Side-chain preferences of a minibinder against a TfoX N-terminal domain

An arginine on one strand of the target, sharing its sheet with methionines and a phenylalanine, was the most distinctive residue of the site studied here. The target was a TfoX N-terminal domain-containing protein from Rhodobacterales, of which the sequence used may be a single domain. The binder was a 68-residue minibinder with three helices. All structures and binding effects were predicted by a model, and experiments might show otherwise.

Target sequence: MPHNPDMAKQMRQDLGDLEGLTEQKMFGGLCYLHHGNMIGGVGPKGALYRTGKGALARALTLPGTTQMEMGGRKMGGFARLSNDAFADETTRLALTRMALDFVTTLPPKAPRS

Starting binder sequence: SIEEEAKKLLEKFEKLKKELEEYRKSKGLEPPTKDDVFEELDAEIVEKPEGYPEVYKAFFKLLEEAEQ

Structure prediction before any mutation:
């Protein structure tokens, strides 16, 4: 199932003029990276934010957020925001801030020449 | 196959572990925990196709067996 392109556009706008920003297609969606480190993305089931494990508990107090799971394992450091809750600007921008605060502390992953 | 992809994930896990160890050492920080390495691995696999959860399950089983 394809992601909601309006949500991807909104997430791109939320990120502003971030240096080192790139985008990458993922299956069923789109993600945004800062120097190769994933910030977040939009898929068919909502938006995903890499808040890091330090901010995850705070992120999960926000309405419409859940912890992402894969293979029966809860993924540390990732919060999912439902499609309906994505319309709430306050929640969306708080998650964006948490993700940016975390991801900008990471070493770059750009292995190009 | 699921087994081949799981082995690639295990190799990637070990590579990320070494990279984080070198990075933290260069910053005078404590070595990474296992959870720190898993967070980096999770970031790389969250972009994968829908069938990837089965690969991740197989990888986790291999990792537990290797660490016994």
């Amino acid at each position: 199932m394809p992601h909601n392109p309006d949500m991807a556009k909104q997430m791109r706008q939320d990120l502003g003029d971030l240096e080192g920003l790139t985008e990458q297609k993922m299956f069923g969606g789109l993600c945004y990276l800062h120097h190769g480190n994933m910030i977040g993305g939009v898929g068919p089931k909502g938006a995903l934010y890499r808040t890091g494990k330090g901010a995850l508990a705070r992120a999960l107090t926000l309405p419409g957020t859940t912890q992402m799971e894969m293979g029966g394992r809860k993924m540390g450091g990732f919060a999912r925001l439902s499609n309906d809750a994505f319309a709430d600007e306050t929640t969306r921008l708080a998650l964006t801030r948490m993700a940016l605060d975390f991801v900008t502390t990471l070493p770059p992953k750009a292995p190009r020449s | 196959s699921i087994e081949e992809e799981a082995k690639k994930l295990l190799e990637k896990f070990e590579k990320l572990k070494k990279e984080l160890e070198e990075y933290r050492k260069s910053k005078g920080l404590e070595p990474p925990t296992k959870d720190d390495v898993f967070e980096e691995l999770d970031a790389e696999i969250v972009e994968k196709p829908e069938g990837y959860p089965e690969v991740y399950k197989a990888f986790f089983k291999l990792l537990e067996e290797a660490e016994q």

Each design was made by editing the running best and was compared with it. The starting binder had no reliably predicted position on the target, so none of its residues could be assigned a contact.

The first design combined E39Y and A43S, in the binder's second helix, with K57Q in the third. It removed two charges and added an aromatic ring and a small hydroxyl group. The combination was expected to hurt binding. The binder still had no definite position, leaving no contacts to explain the decline.

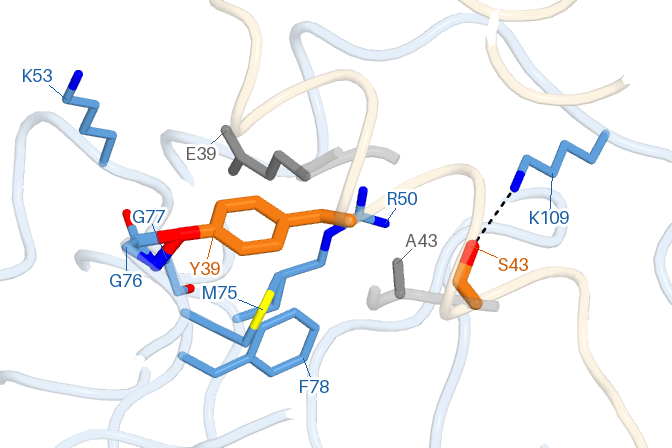
E39Y and A43S near the target's Arg50, Phe78 and Lys109, with old side chains in gray, new ones in orange and target residues in blue. In every panel, a dashed line is a polar contact in that particular model; only those that persist from model to model count as bonds in the text.

The second design joined Y23F, in the first helix, to D36A and E39Y in the second, removing a hydroxyl group and two acids. This set was expected to hurt as well. Its placement remained uncertain, and although it shared E39Y with the previous design, that edit was not tested alone.

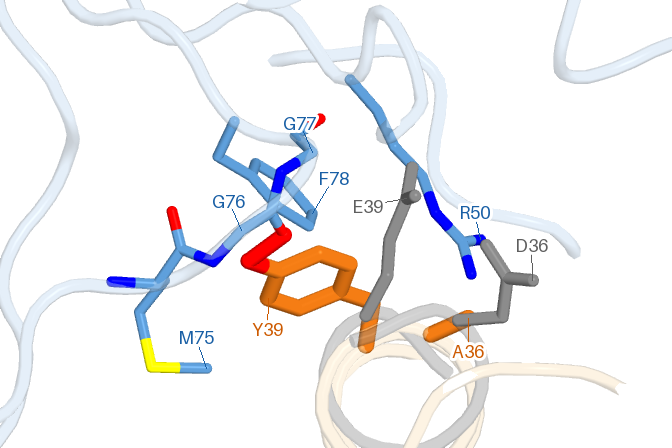
E39Y and D36A near the target's Arg50, Met75 and Phe78, with the old binder laid onto the new pose.

Y23F was next combined with A43G and E47P, both in the second helix. These edits were expected to hurt predicted binding, and again no dependable complex emerged. Glycine and proline both tend to destabilize helices, which may have contributed.

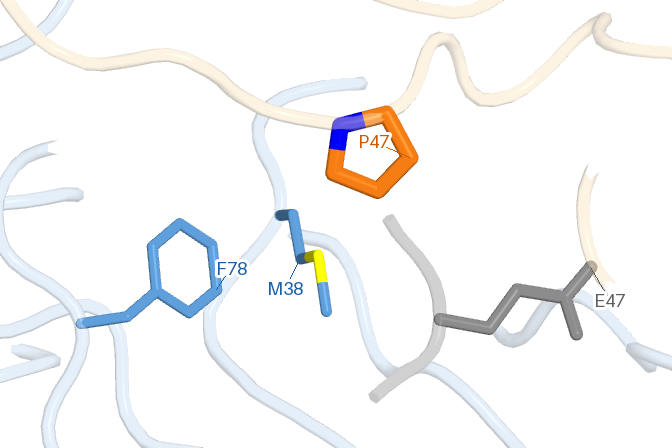
E47P beside the target's Met38 and Phe78, with the old binder laid onto the new pose.

Another design made I45L in the second helix, and P49S and E50Q in the loop that followed it. Little difference in binding was expected. The binder remained without a settled position, and the starting sequence stayed the running best.

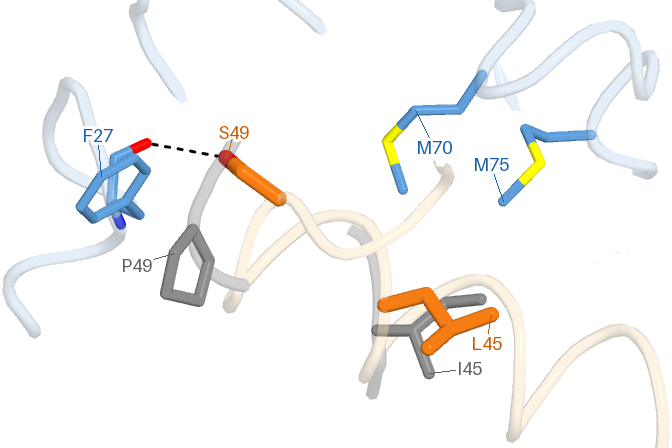
P49S and I45L with the target's Phe27, Met70 and Met75.

V46I then lengthened a side chain of the second helix by one carbon, while Y52R and Y56H replaced tyrosines in the loop and the third helix. These edits were expected neither to help nor to hurt. No trustworthy interface appeared, and they were set aside.

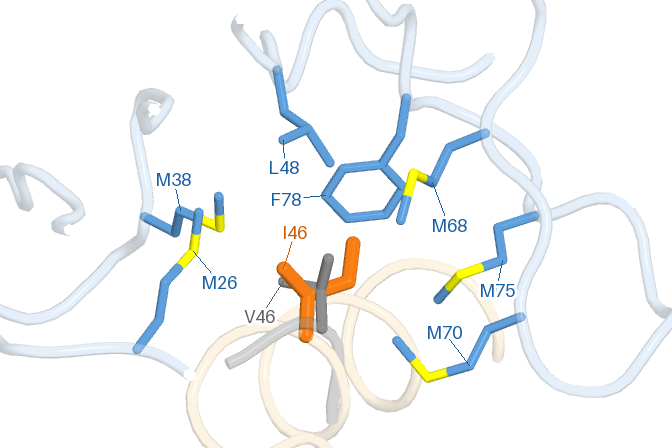
V46I among the target's Met26, Met38, Leu48 and Met68.

The next design made V46Y and E47M in the second helix and E50P in the loop, replacing a valine and two glutamates that had no assignable contacts. It was expected to help, and became the running best. The binder now had a defined position. Its Tyr46 lay against the target's Met26, Met38, Leu48, Met68 and Met75, its Met47 met the target's Gln24, Met26 and Cys31, and its Pro50 rested on the target's Phe27. Methionines are flexible and fit well around aromatic rings, so a tyrosine with a nonpolar neighbor plausibly suited this patch better than a valine beside an acid. The three edits came together, however, and shared the credit.

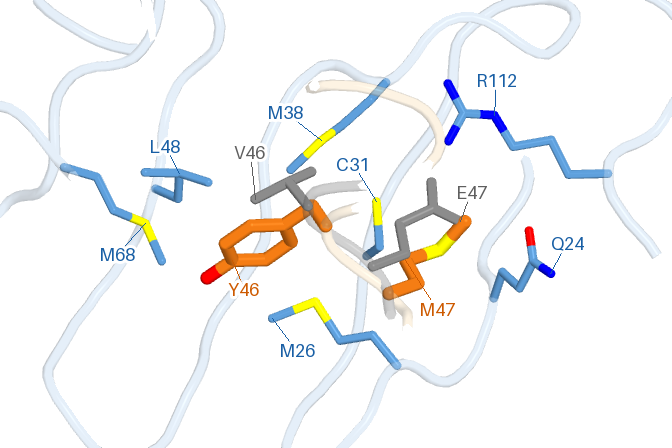
V46Y and E47M with the target's Gln24, Met26, Cys31, Met38, Leu48 and Met68.

On this new background, Y56E replaced a third-helix tyrosine that touched the target's Met70 and hydrogen-bonded to its Arg73. The edit was expected to hurt, and the binder could no longer be placed with confidence. A glutamate might have paired with the arginine, but charge apparently could not substitute for the ring's broad contact with this target loop.

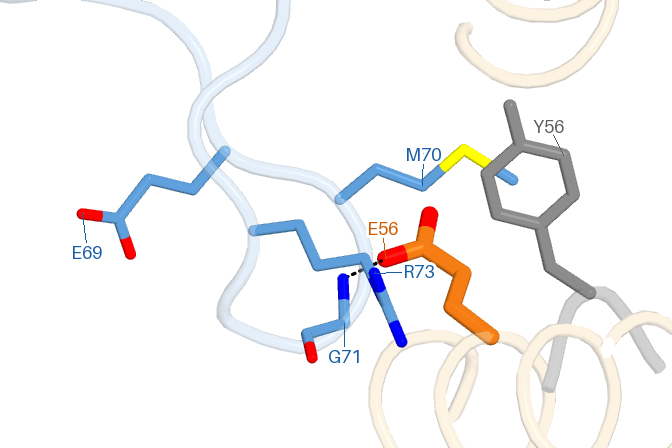
Y56E near the target's Met70, Gly71 and Arg73.

E40W altered a second-helix glutamate that formed salt bridges with the target's Arg50, the strand arginine, and with Lys109 on a target loop. Tryptophan was expected to hurt binding here, and the complex became uncertain. It could stack against a positive side chain but could not neutralize one, so the loss of the acid, perhaps with the added bulk, was the likely cause.

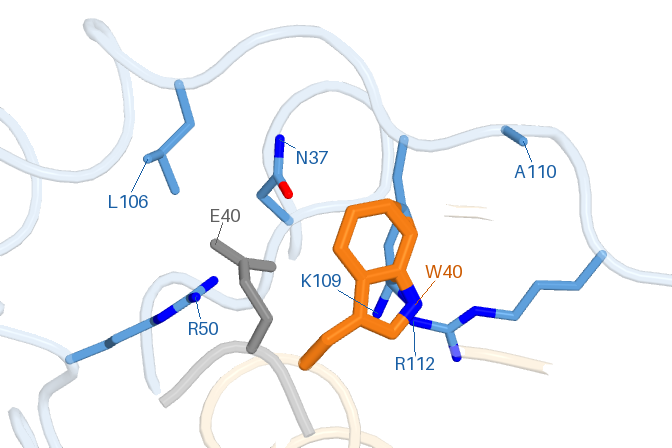
E40W with the target's Arg50, Lys109 and Arg112.

One helical turn along, A43L enlarged a binder alanine that sat against the target's Arg50 and Phe78. The larger residue was expected to hurt, and it left no reliable binding position. The helix probably lay too close to the target's sheet at this point to accommodate a leucine.

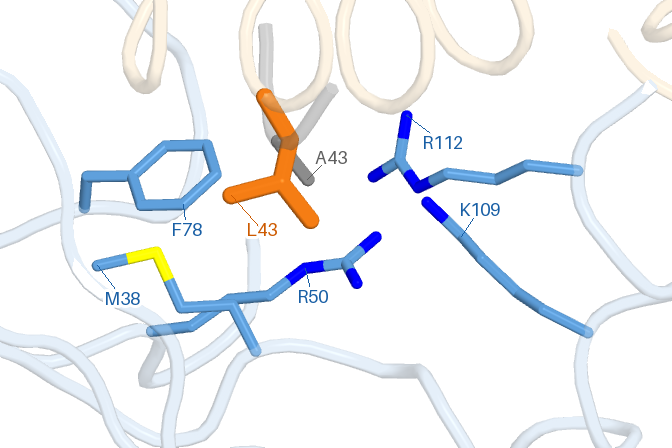
A43L facing the target's Met38, Arg50 and Phe78.

E40D shortened by one carbon the binder acid that bridged the target's Arg50 and Lys109. This edit was expected to help and was carried into the running best. Asp40 kept both salt bridges while the contacts around it shifted. The binder's Tyr46 gained the target's Cys31, and its Met47 exchanged the target's Met26 for Leu33 and Met38. The binder's Glu44 lost a salt bridge to the target's Lys109, and its Lys57 left the target's Gly71. A shorter, less flexible acid may have preserved the charge pairing while letting the helix settle more favorably on the sheet.

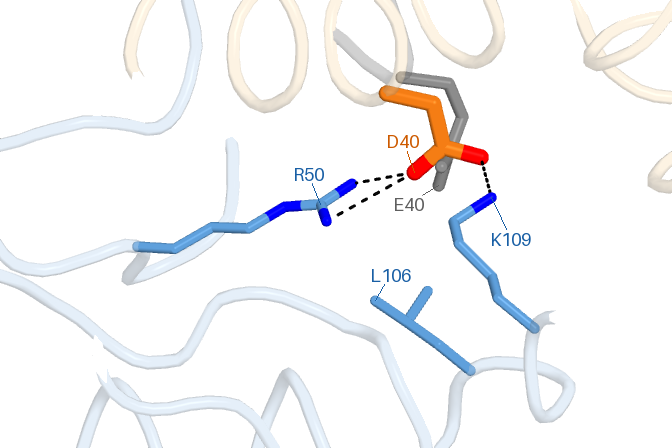
E40D with the target's Arg50, Leu106 and Lys109.

M47F put an aromatic ring in place of the binder methionine that now touched the target's Cys31, Leu33, Met38 and Arg112. It was expected to hurt severely, and the predicted position was lost. Both residues were hydrophobic, which suggested that shape mattered: a slender chain could follow a surface that a rigid ring could not.

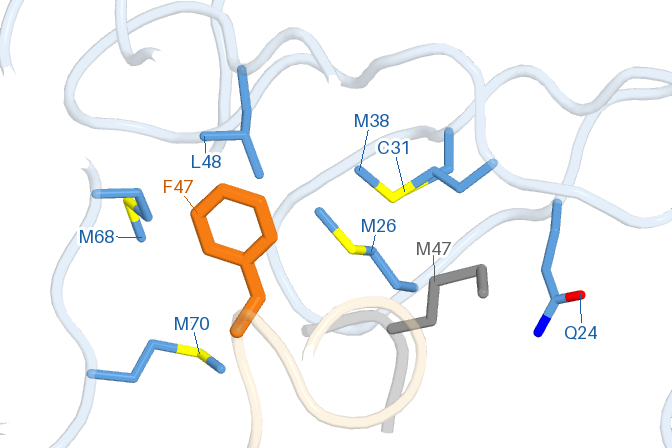
M47F near the target's Met26, Cys31 and Met38, with the variant laid onto the earlier design's pose.

A43F introduced the same ring at the binder's Ala43, which in the running best contacted the target's Met38 and Phe78. This was expected to hurt a great deal, with no credible complex remaining. As with leucine, the nonpolar surroundings seemed to offer too little room for a large side chain.

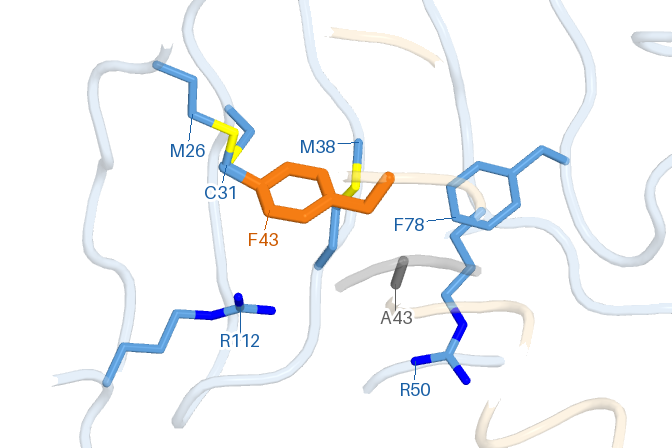
A43F among the target's Met38, Arg50 and Phe78.

A43D instead placed a short acid at this contact with the target's Met38 and Phe78, not far from its Arg50. Aspartate, too, was expected to hurt badly, and the binder again lacked a firm position. It was larger than alanine and would probably have buried a charge against nonpolar groups, a cost that the nearby arginine did not appear to repay.

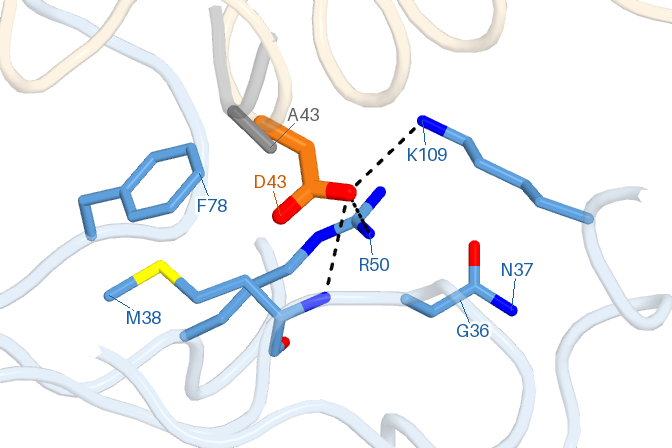
A43D with the target's Met38, Arg50, Phe78 and Lys109.

The following design combined E39N with K57L and F60L. The binder's Glu39 had formed a salt bridge with the target's Arg50 and lain against that residue, Phe78 and Phe102. In the third helix, Lys57 had no consistent partner, while Phe60 touched the target's Arg73. The set was expected to help greatly, and all three edits entered the running best. Asn39 hydrogen-bonded to the target's Arg50 and the backbone of its Gly76, and kept both phenylalanine contacts. Neither new leucine made lasting contact with the target, but the binder's Ala43 gained contact with the target's Arg50, and its Tyr56 now lay against the target's Arg73. An amide can both donate and accept hydrogen bonds, which may have suited a spot between an arginine and exposed backbone. The leucines could also have acted through the binder's own fold, so the gain could not be assigned to asparagine alone.

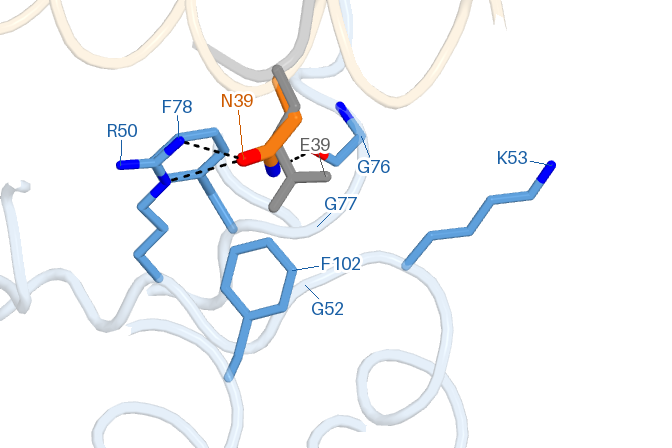
E39N with the target's Arg50, Gly76, Phe78 and Phe102.

Y23F, L29R and D42A were then made together. The binder's Tyr23 had rested on the target's Pro107, and Leu29, in a binder loop, had no regular partner. Asp42, in the second helix, had formed a salt bridge with the target's Arg73 and touched its Met75 and Phe78. The design was expected to hurt considerably. Phe23 kept the target's Pro107 and added Leu106, Arg29 only grazed the target's Thr105, and Ala42 retained just the target's Phe78. The binder's Glu44 lost a salt bridge to the target's Arg112, its Tyr46 left the target's Met70, and its Tyr56 moved from the target's Arg73 to Met70. The missing salt bridges were a plausible cause, though this design could not separate its edits.

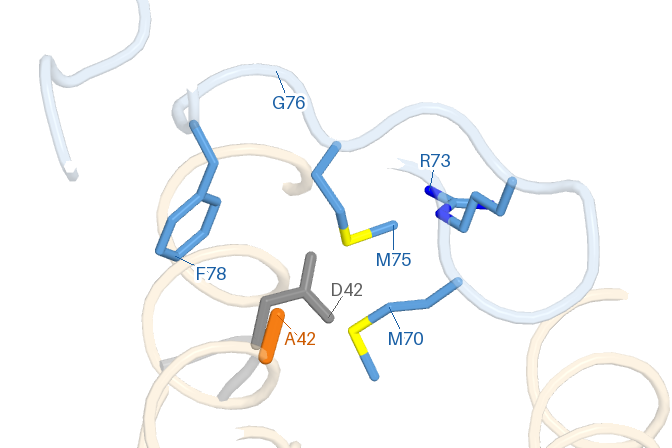
D42A near the target's Arg73, Met75 and Phe78.

Another combination was N39E, D40E and M47F. In the running best, Asn39 hydrogen-bonded to the target's Arg50 and Gly76 and touched its Phe78 and Phe102, Asp40 bridged the target's Arg50 and Lys109, and Met47 contacted the target's Cys31 and Met38. The three were expected to hurt substantially. Both glutamates formed salt bridges with the target's Arg50, and Glu40 also held its Lys109, but Glu39 lacked the links to the target's Gly76 and Phe102. Phe47 lay on a different stretch of the target, at Met26 and Gly41 to Gly43. Elsewhere, contacts were both gained and lost, with the binder's Leu20 leaving the target's Pro107 and its Ile45 leaving the target's Met70. The result agreed with the earlier single edits at binder positions 40 and 47, and suggested that salt bridges could not make up for a poorer fit.

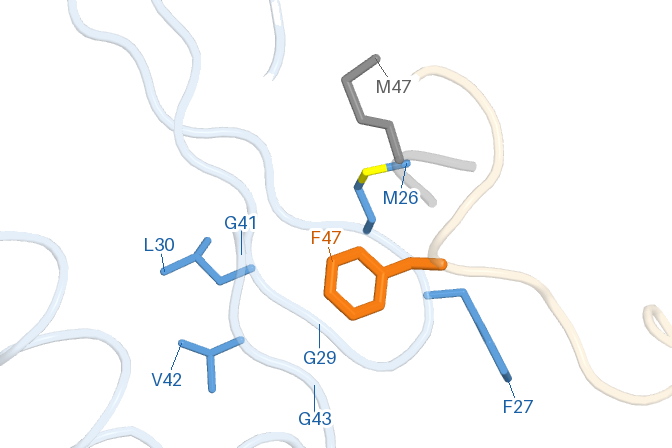
M47F near the target's Met26, Gly41, Val42 and Gly43, with the old binder laid onto the new pose.

D40W, A43L and Y46H altered three positions along one face of the second helix. Asp40 had paired with the target's Arg50 and Lys109, and Ala43 had touched its Met38, Arg50 and Phe78. Tyr46 had been surrounded by the target's Met26, Cys31, Met38, Leu48, Met68 and Met70. Together the edits were expected to hurt heavily, and no reliable complex was obtained. Trp40 and Leu43 had each been unfavorable alone, so the cost of a smaller, more polar ring at position 46 remained unknown.

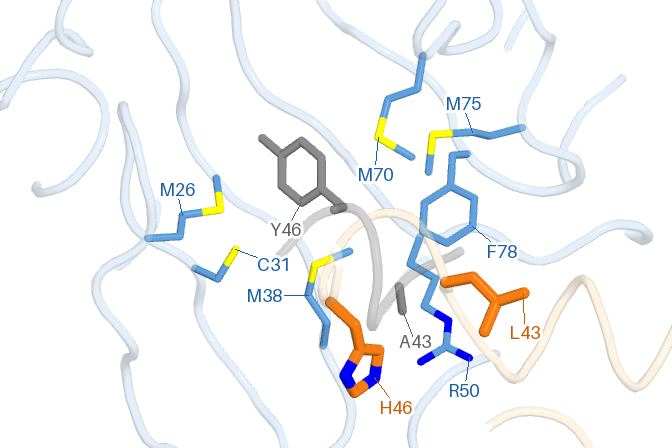
Y46H and A43L with the target's Met26, Met38, Arg50 and Phe78, with the variant laid onto the earlier design's pose.

Y23H changed the first-helix tyrosine that rested on the target's Pro107. It was expected to leave binding about the same and was not retained. His23 kept the proline contact and added a hydrogen bond to the backbone of the target's Thr105. Either ring seemed adequate, and the new bond may have done little more than replace one with water.

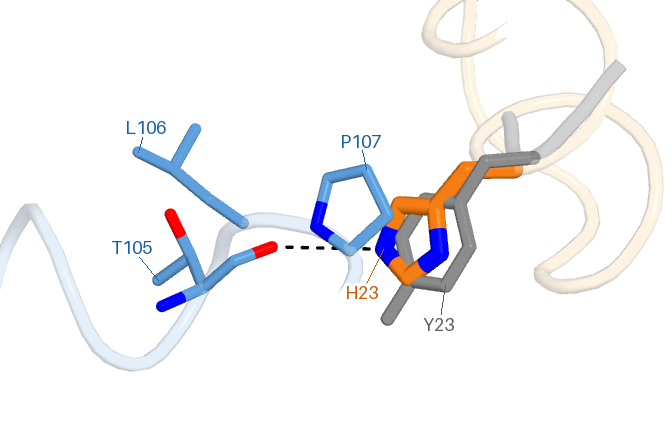
Y23H beside the target's Thr105, Leu106 and Pro107.

D42A was also made alone, removing the binder acid that paired with the target's Arg73 and touched its Met75 and Phe78. By itself it was expected to hurt markedly. Ala42 kept only the target's Phe78, and the binder shifted. Its Asn39 lost the hydrogen bonds to the target's Arg50 and Gly76, along with the contact with Phe102. The binder's Met47, Pro50 and Tyr56 picked up the target's Met26, Phe27 and Met70, respectively, without making good the loss. Asp42 therefore seemed to hold the helix in register for its neighbors, and its removal could have accounted for the earlier decline with Y23F and L29R.

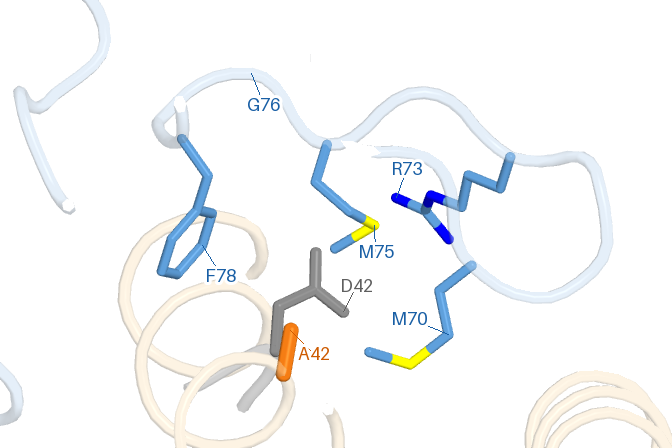
D42A with the target's Met70, Arg73, Met75, Gly76 and Phe78.

The best design overall was the one completed by E39N, K57L and F60L, which also carried V46Y, E47M, E50P and E40D. It had a confidently modelled interface and was predicted to bind far better than the start.

Final binder sequence: SIEEEAKKLLEKFEKLKKELEEYRKSKGLEPPTKDDVFNDLDAEIYMKPPGYPEVYLAFLKLLEEAEQ

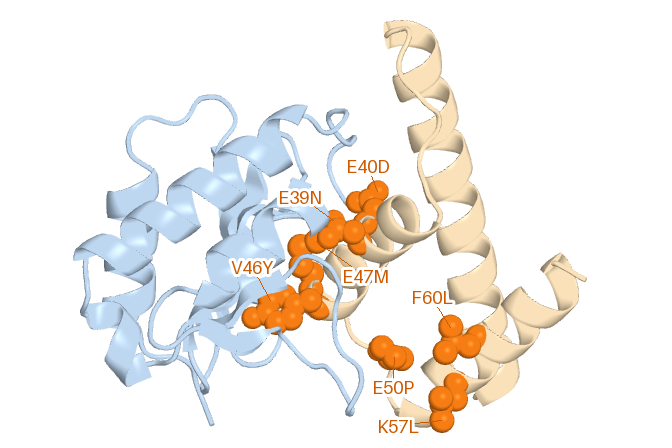
The whole final complex, with the target in pale blue, the binder in pale orange and side chains that differ from the start as orange spheres.

Taken together, the predictions favored a binder whose second helix presented nonpolar side chains to the target's methionine-rich patch and acids to the basic residues around it. Tyr46 filled that patch, flanked by Ile45 on the target's Met70 and a flexible Met47 on its Cys31 and Met38, although tyrosine and methionine were introduced only as part of a set. Single edits supported an alanine at binder position 43, close against the target's sheet, and aspartates at positions 40 and 42, the first for the target's Arg50 and Lys109 and the second for its Arg73. They also supported Tyr56 beside that same Arg73. With less certainty, the models favored asparagine at position 39, linking the target's Arg50 to its Gly76 backbone. At the margins, the binder's Asp35 and Glu44 paired with the target's Lys53 and Arg112, while Leu20 and a ring at position 23, where histidine served about as well as tyrosine, covered the target's Pro107. The predictions argued against bulk or an acid at position 43, tryptophan at 40, phenylalanine at 47, loss of the acid at 42, and trading the ring at 56 for glutamate.